Nanobody mutations against a ricin-type domain

The target is a RICIN domain-containing protein from Actinomycetes, and the sequence used here may be just one domain of it.

Target sequence: MAAGVLVYSHASGGRCVDIVGDKGKDGSPLEIWDCNGHNWQKWDFRSDGTARSMGLCMDIAWASTENGAVIQLAKCNGGWAQKFKVNSSHDLVNTAIGKCVDVKDTGTANGTRLQLWTCNGQDNQKWSKR

The binder is a nanobody of 122 residues, which starts as: QVQLVESGGGSVQAGGSLRLSCAASGSTFSDYVFGWYRQAPGKQRELVAAINIYGDTKYADFVKGRFTISRDNAKNTVYLQMNSLKPEDTAVYYCKAIDVYGRSADGPGLYWGQGTQVTVSS

Backbone model:
Amino acid sequence: MAAGVLVYSHASGGRCVDIVGDKGKDGSPLEIWDCNGHNWQKWDFRSDGTARSMGLCMDIAWASTENGAVIQLAKCNGGWAQKFKVNSSHDLVNTAIGKCVDVKDTGTANGTRLQLWTCNGQDNQKWSKR
Amino acid sequence: QVQLVESGGGSVQAGGSLRLSCAASGSTFSDYVFGWYRQAPGKQRELVAAINIYGDTKYADFVKGRFTISRDNAKNTVYLQMNSLKPEDTAVYYCKAIDVYGRSADGPGLYWGQGTQVTVSS
């Protein structure tokens, strides 16, 4: 059974973190999309600090520390680039480097990609679990 | 910690080839993402190529098709094969390593080499 929560944006009409291609595939980018409750929108925030969907982990591509880095689904590897939480300020933050998951270019449309960015307090970096 | 030492730079005429090496010491080589970066005078340092712990590679748009990054885990060395060199490839080339597991007390563990000069004359 695919347990998990939806993670929705405060800025994009309440759209959810979604896996491009709707499959548990290593390397799939993440996006916002209308919340639909399917497994590719369900995230299990684990005690080991990972956020998992469909048996894979939320991941900063290439272990990049730079603004604009792609946020993707990837094989879980125990690495720091896969440590994420939603904090009390509603940031979806990588806990190793303190940067935020950001909806690219403050976009609101279905299919807008997620990226790593310096936390700036704007609504396109604010998330809640449901 | 890891220490990175680049070599293989030098001068070559346009159309020529060079092979850069980045020797890593001090830590588990197979746990690092490596990248080659370059910096021309008056410009910011820019990514040339990267290789992850699985051997997947990526390249900047400007070098696609001409350069190949590879790694040899037995020799603890990362390579950049540079073919069809152009004068605009003239720069200091740097090796970067990122520890995937973040075993440094200072965070993820980012390491840079000292650089090697590549000069391409027309």
């Amino acid at each position: 059974m695919a347990a998990g929560v939806l993670v929705y944006s405060h800025a994009s009409g309440g759209r959810c973190v979604d896996i491009v291609g709707d499959k548990g595939k290593d390397g799939s980018p993440l996006e916002i999309w209308d919340c639909n409750g399917h497994n590719w929108q369900k995230w299990d925030f684990r005690s080991d600090g990972t956020a998992r969907s469909m048996g894979l982990c939320m991941d900063i591509a290439w272990a990049s520390t730079e603004n604009g880095a792609v946020i993707q689904l990837a094989k879980c590897n125990g690495g720091w680039a896969q440590k994420f939480k939603v904090n009390s300020s509603h940031d979806l933050v990588n806990t190793a480097i303190g940067k935020c998951v950001d909806v690219k270019d403050t976009g609101t449309a279905n299919g807008t990609r997620l990226q790593l960015w310096t936390c700036n307090g704007q609504d396109n970096q604010k998330w809640s679990k449901r | 910690q890891v220490q990175l030492v680049e070599s293989g730079g030098g001068s070559v005429q346009a159309g020529g080839s060079l092979r850069l090496s980045c020797a890593a010491s001090g830590s588990t080589f197979s746990d690092y993402v490596f990248g080659w970066y370059r910096q021309a005078p008056g410009k910011q340092r820019e990514l040339v190529a990267a290789i992850n712990i699985y051997g997947d590679t990526k390249y900047a748009d400007f070098v696609k098709g001409r350069f190949t990054i590879s790694r040899d885990n037995a020799k603890n060395t990362v390579y950049l094969q540079m073919n069809s060199l152009k004068p605009e490839d003239t720069a200091v080339y740097y090796c970067k390593a990122i520890d995937v597991y973040g075993r440094s007390a200072d965070g993820p563990g980012l390491y840079w080499g000292q650089g090697t000069q590549v000069t391409v004359s027309s």

The site lies in the target's loops and comprises W62, A63, T65, E66, K75, N77, G78, G79, W80, A96 and I97. Residues are numbered sequentially along each chain, without an antibody numbering scheme. All structures here are models, and every binding outcome is predicted from them rather than measured.

At the start, the binder's V33 in CDR1 and A50, N52 and K58 in CDR2 rest against the target's W62, while Y54 in CDR2 meets K75. CDR3 covers A63, T65, G78 through W80, and I97. Each round mutates the best design so far and is compared with it. Mutated positions always belong to the binder.

Round 1 makes Y101→F + G102→D + R103→V in CDR3, and predicted binding is stronger. F101 lies on the target's G78 and G79, as the tyrosine did. Glycines leave the backbone exposed, which can suit a flat ring. Position 102 only grazes the target's W80 before and after, but V103 packs against that tryptophan, where the arginine had no stable contact. A more nonpolar surface may help, though the three changes share the credit. All are kept.

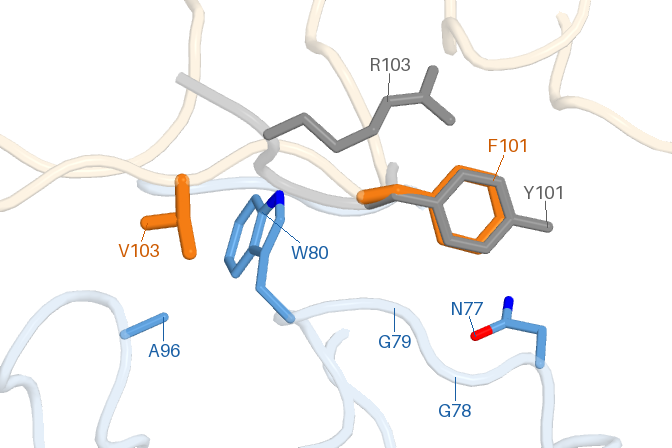
Y101→F and R103→V near the target's N77 through W80 and A96, with old side chains gray, new ones orange and target residues blue. The close-ups each come from a single predicted structure, whose polar contacts are dashed; the text goes by what most predictions agree on, which may be fewer bonds.

In round 2, A50→L + D99→N is expected to enhance affinity. Position 50 still sits against the target's W62, and leucine plausibly covers more of the ring than alanine can. Position 99, in CDR3, loses its negative charge and retains its backbone hydrogen bond to the target's W80. Either change could be responsible, and both carry forward.

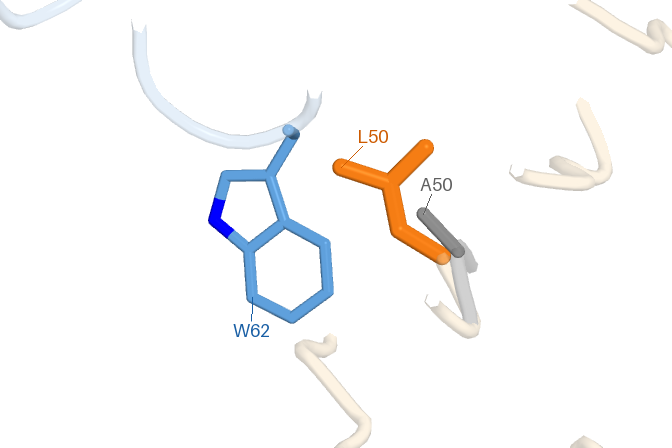
A50→L beside the target's W62.

Round 3 tries F101→Y + V103→R, and predicted binding is much weaker. Y101 still covers the target's G78 and G79, and R103 now leans on W80 as the valine did, so the contacts alone do not explain the drop. Because D102 remains, the result supports F101 and V103 as a pair without separating them. Restoring a hydroxyl and a charge may make this patch costlier to shield from water. The pair stays unchanged.

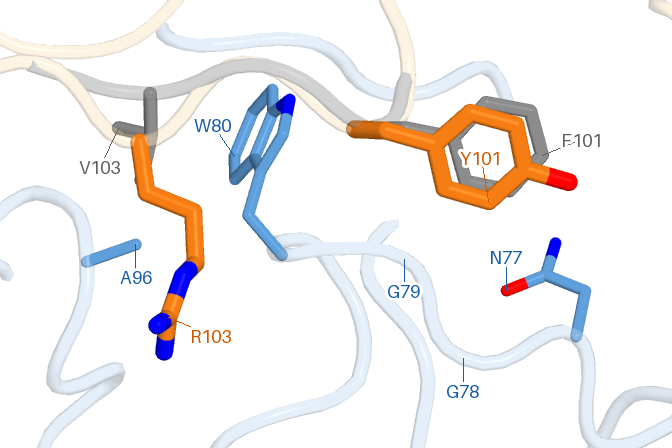
F101→Y and V103→R near the target's N77 through W80 and A96.

With I98→W + F101→S in round 4, the predicted effect is strongly negative. The model finds no reliable placement for the binder, so new contacts cannot be read. In the best design so far, I98 packs against the target's W80 and F101 covers the glycines. Tryptophan may crowd the first spot, while serine may leave the second bare. Neither is kept.

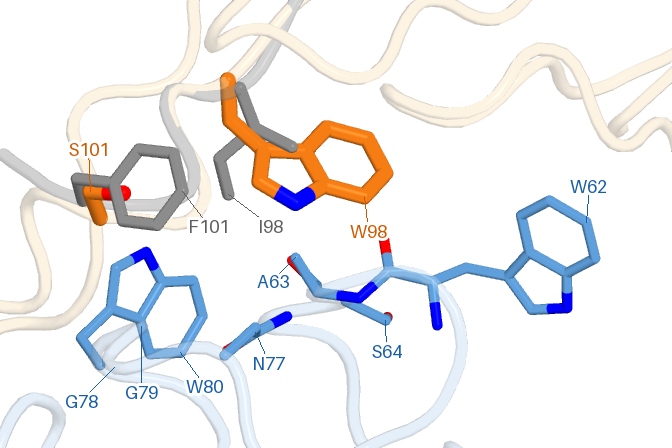
I98→W and F101→S, laid onto the earlier pose, near the target's W62 through S64 and N77 through W80.

Round 5 introduces A105→P + G109→R, which is predicted to strengthen binding. Neither CDR3 position has a stable target contact before or after, but the binder's P108 gains one with the target's A96. Adding a proline and removing a glycine both restrict backbone motion, so the benefit may come indirectly from the shape of the loop. Both mutations join the best design so far.

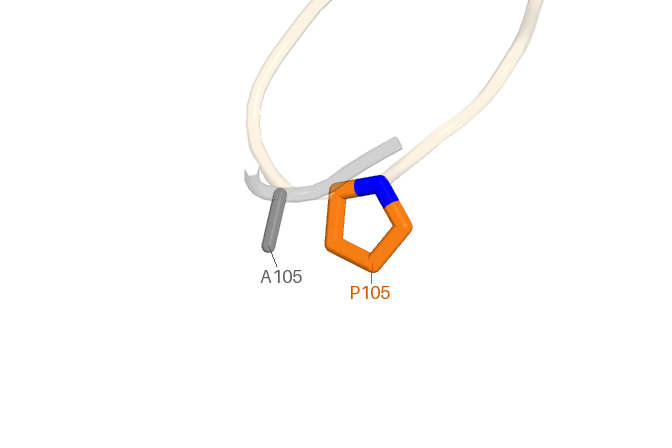
A105→P, with no target residue close enough to draw.

In round 6, T57→Y + L110→E is expected to reduce affinity. Position 57, in CDR2, only brushes the target's W62 with either side chain. In CDR3, L110 had slight contact with the target's T65. Glutamate forms a hydrogen bond there but also puts a negative charge near the target's E66. Repulsion may outweigh the new bond, although the tyrosine could contribute too. Both are dropped.

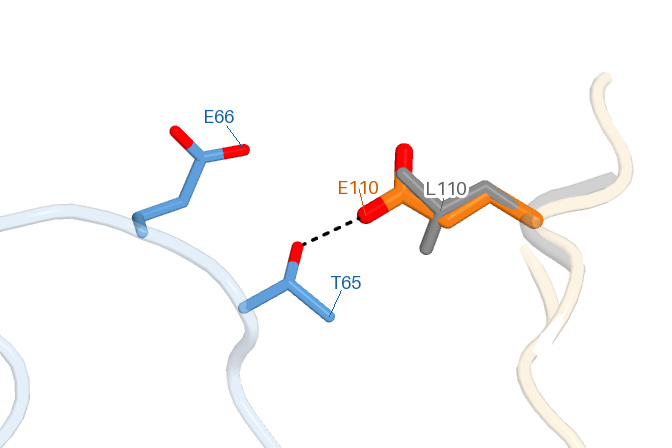
L110→E near the target's T65 and E66.

Round 7 combines N99→W + V100→K + L110→H, and predicted binding is far weaker. No dependable pose emerges. Previously, N99 and V100 made backbone hydrogen bonds with the target's W80, including a main-chain pairing from V100, while L110 grazed T65. Such bonds need precise alignment, which a bulky ring and a long charged side chain could disturb. The variant is discarded.

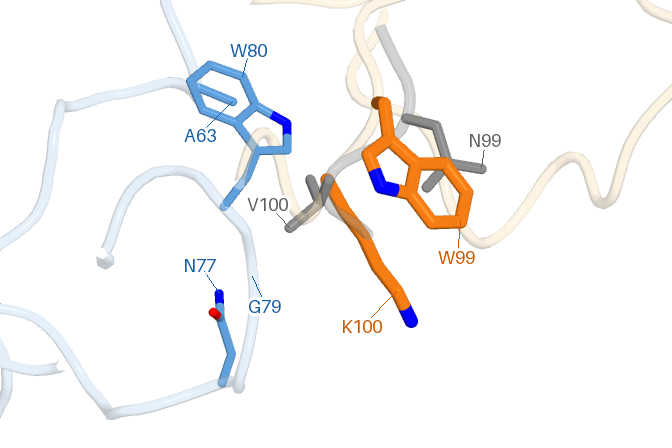
V100→K and N99→W, laid onto the earlier pose, near the target's A63, N77, G79 and W80.

For I98→L + V100→S in round 8, the predicted effect is large and negative. L98 touches the target's A63 as well as W80, and S100 keeps the main-chain pairing with W80 but loses valine's additional backbone hydrogen bond. Elsewhere, the binder's V103 gains contact with W80, P108 trades A96 for T65, and V33 leaves W62. The binder seems to settle differently, perhaps because isoleucine and valine, which branch close to the backbone, help hold the loop extended. Both original residues stay.

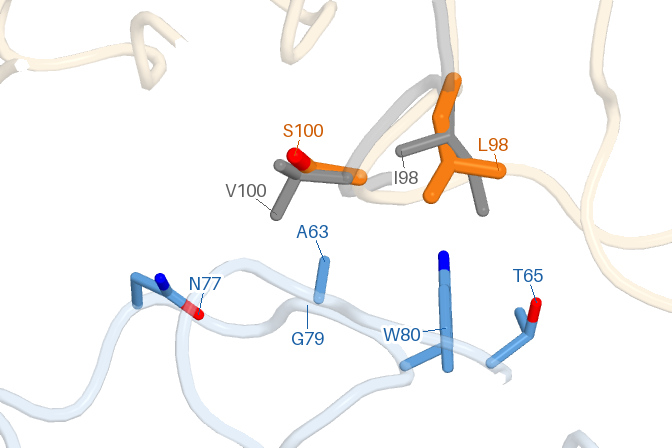
V100→S and I98→L near the target's A63, T65, N77, G79 and W80.

Round 9 tests V100→I + F101→V, which is predicted to weaken binding greatly. I100 likewise retains only the main-chain pairing with the target's W80. By now F101 covers the target's N77 as well as G78 and G79, whereas V101 gives up this patch and merely skims W80. The binder's P108 also loses A96. Nonpolar character alone seems insufficient, and the ring's reach and the exact size at 100 may both matter. Neither change is adopted.

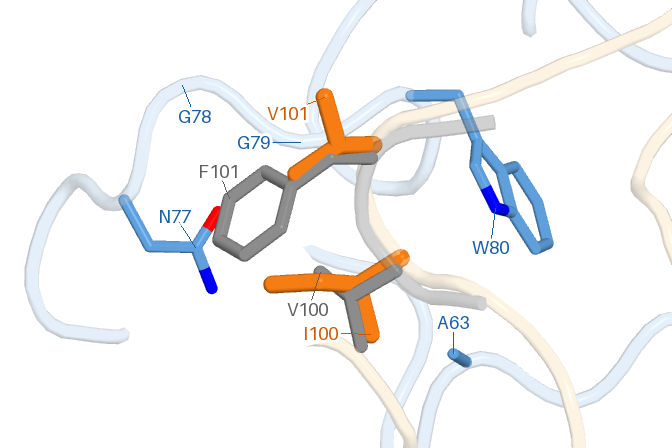
V100→I and F101→V near the target's A63 and N77 through W80.

In round 10, L50→M + T57→P is expected to reduce affinity sharply. Methionine still packs against the target's W62, and position 57 remains marginal, but the binder's N52 loses its contact with that ring. Proline may distort CDR2, or the flexible methionine may seat the tryptophan differently. L50 and T57 remain.

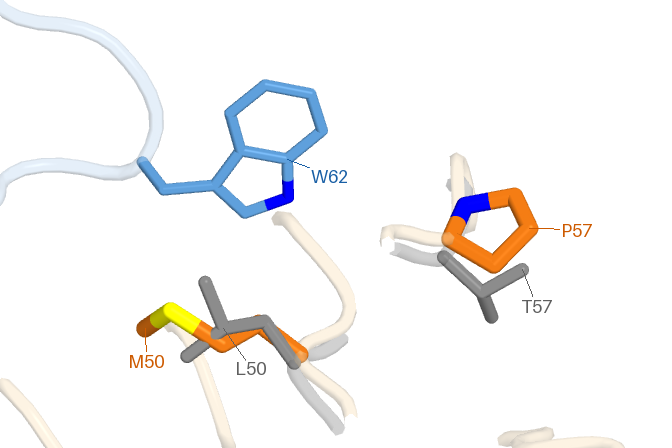
L50→M and T57→P beside the target's W62.

Round 11 makes N52→D + N99→M, and predicted binding is much weaker. The modelled placement is too uncertain to interpret. N52 had rested on the target's W62, and N99 had made a backbone hydrogen bond to W80. A negative charge may be unwelcome against the first ring, and a longer side chain could disturb the loop at the second. Both asparagines stay.

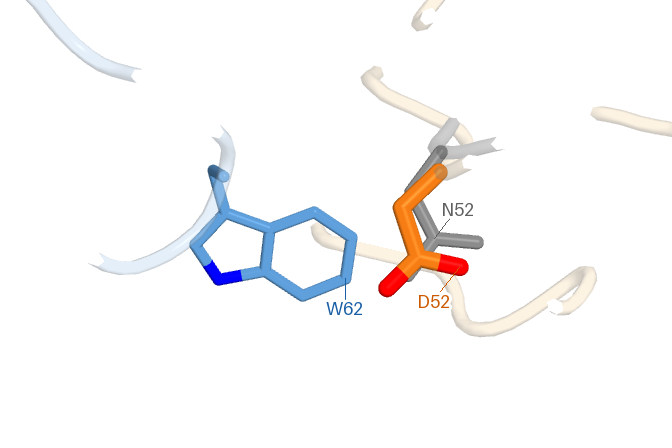
N52→D beside the target's W62.

With T57→F + L110→T in round 12, the predicted effect is negative. Like the earlier tyrosine, F57 hardly reaches the target's W62, while T110 loses leucine's light contact with T65. This variant adds no charge, so repulsion from E66 need not be the whole explanation for round 6. A ring at 57 or the loss of leucine could hurt in both. The mutations are set aside.

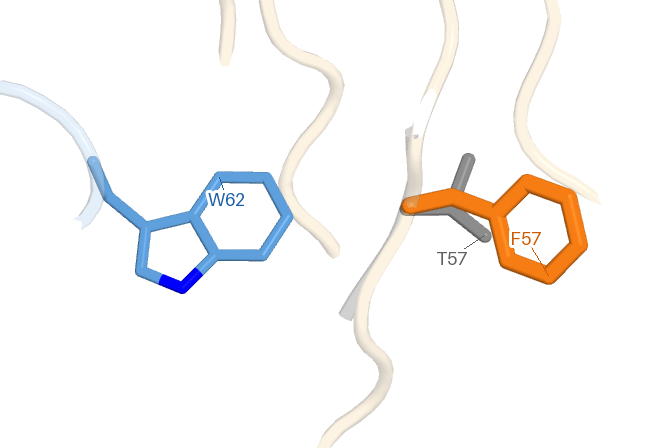
T57→F near the target's W62.

Round 13 brings I51→V + I98→K + V100→T, which is predicted to weaken binding severely. The model cannot settle on a pose. I51, in CDR2, had only grazed the target's W62, whereas I98 and V100 engaged W80 directly. Lysine puts a charge in place of nonpolar packing, and threonine adds a hydroxyl to a valine-like shape, so these are the likelier causes. None is kept.

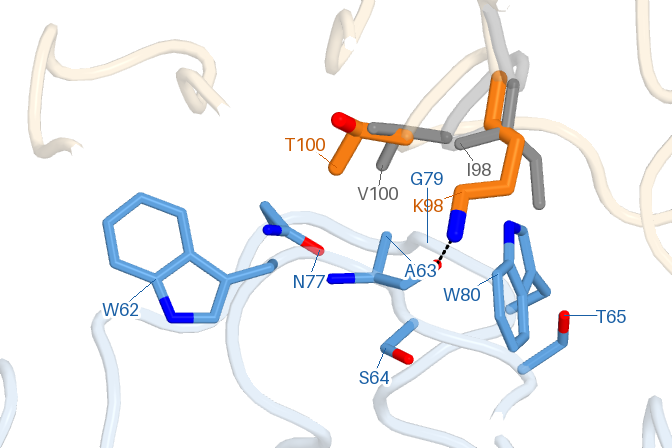
V100→T and I98→K near the target's W62 through T65, N77, G79 and W80.

In round 14, V33→P + Y54→T + D56→Q is expected to reduce affinity greatly. There is no trustworthy pose to inspect. In the best design so far, V33 and CDR2's D56 lie against the target's W62, and Y54 lies against K75. The mutations may disturb the tryptophan's surroundings while removing a ring that suits lysine's long side chain. All three are rejected.

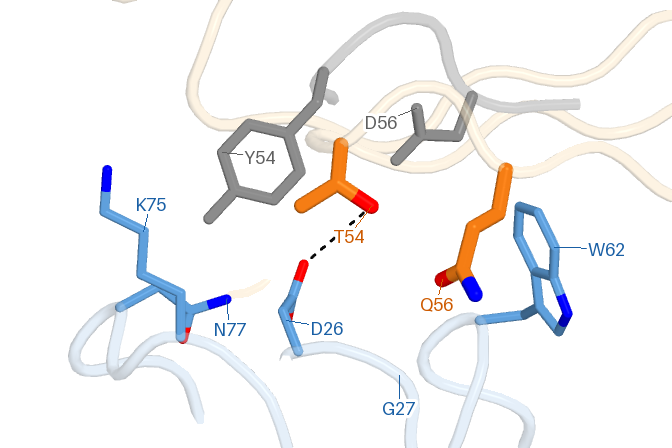
D56→Q and Y54→T near the target's D26, G27, W62, K75 and N77.

Round 15 pairs L50→A + N52→D, and predicted binding is far weaker. Both positions still touch the target's W62, so the contacts offer little explanation. Alanine presumably covers less of the ring, and aspartate again places a charge beside it. This agrees with rounds 2 and 11 without isolating either mutation. The best design so far stands.

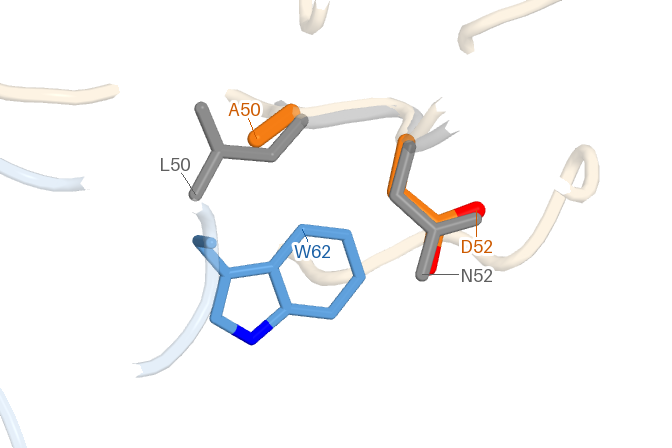
N52→D and L50→A beside the target's W62.

For N99→G + P108→G + L110→Y in round 16, the predicted effect is strongly negative. The binder's position on the target becomes uncertain. P108 had packed against the target's W80, A96 and I97, with N99 bonding to W80 and L110 brushing T65. The glycines probably loosen CDR3, and one removes the proline's packing surface, while the tyrosine's role is unclear. None carries forward.

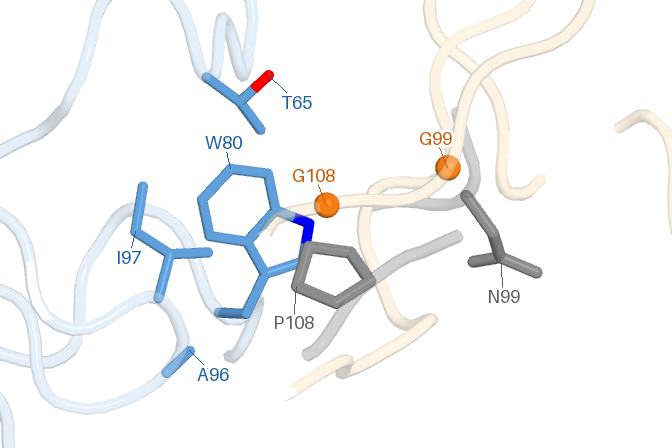
P108→G and N99→G near the target's T65, W80, A96 and I97.

In round 17, L50→I + Y54→H is predicted to weaken binding. I50 stays against the target's W62, but the binder's V33 loses that contact, possibly because isoleucine branches differently. H54 fails to maintain tyrosine's contact with the target's K75, perhaps because its ring is smaller. Both are dropped.

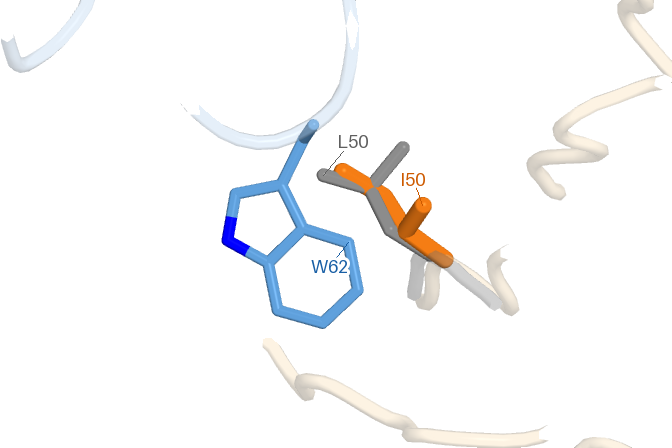
L50→I beside the target's W62.

The best design overall is the one from round 5, carrying A50→L + D99→N + Y101→F + G102→D + R103→V + A105→P + G109→R. Its predicted binding is far stronger than the starting design's, and its interface is modelled with confidence.

Final sequence: QVQLVESGGGSVQAGGSLRLSCAASGSTFSDYVFGWYRQAPGKQRELVALINIYGDTKYADFVKGRFTISRDNAKNTVYLQMNSLKPEDTAVYYCKAINVFDVSPDGPRLYWGQGTQVTVSS

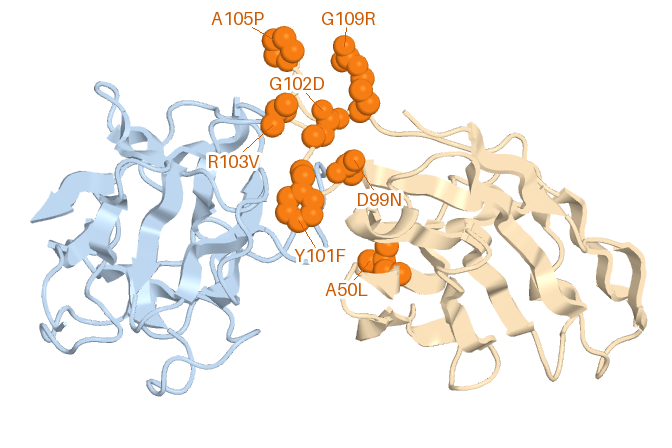
The whole final complex, with the target pale blue, the binder pale orange and side chains that differ from the start as orange spheres.

The predictions favor a binder that fits closely around the target's W62 and W80, although every mutation was judged alongside others. At W62, they favor nonpolar V33 and L50 with a neutral N52, supported by D56 and K58, while the aromatic Y54 rests on the target's K75. At W80, they favor branched, nonpolar I98 and V100, with N99 and V100 supplying backbone hydrogen bonds. F101 provides a flat ring over the target's N77 through G79, preferably paired with V103. P108 packs on the target's W80, A96 and I97, apparently helped by the P105 and R109 pair.

The predictions disfavor variants that add bulk, charge or hydroxyl groups at 98 through 100, shrink 101 or 54, or put glycines at 99 and 108. They also argue against aspartate at 52, aromatic rings or proline at 57, and replacing L110, including with a negative charge near the target's E66.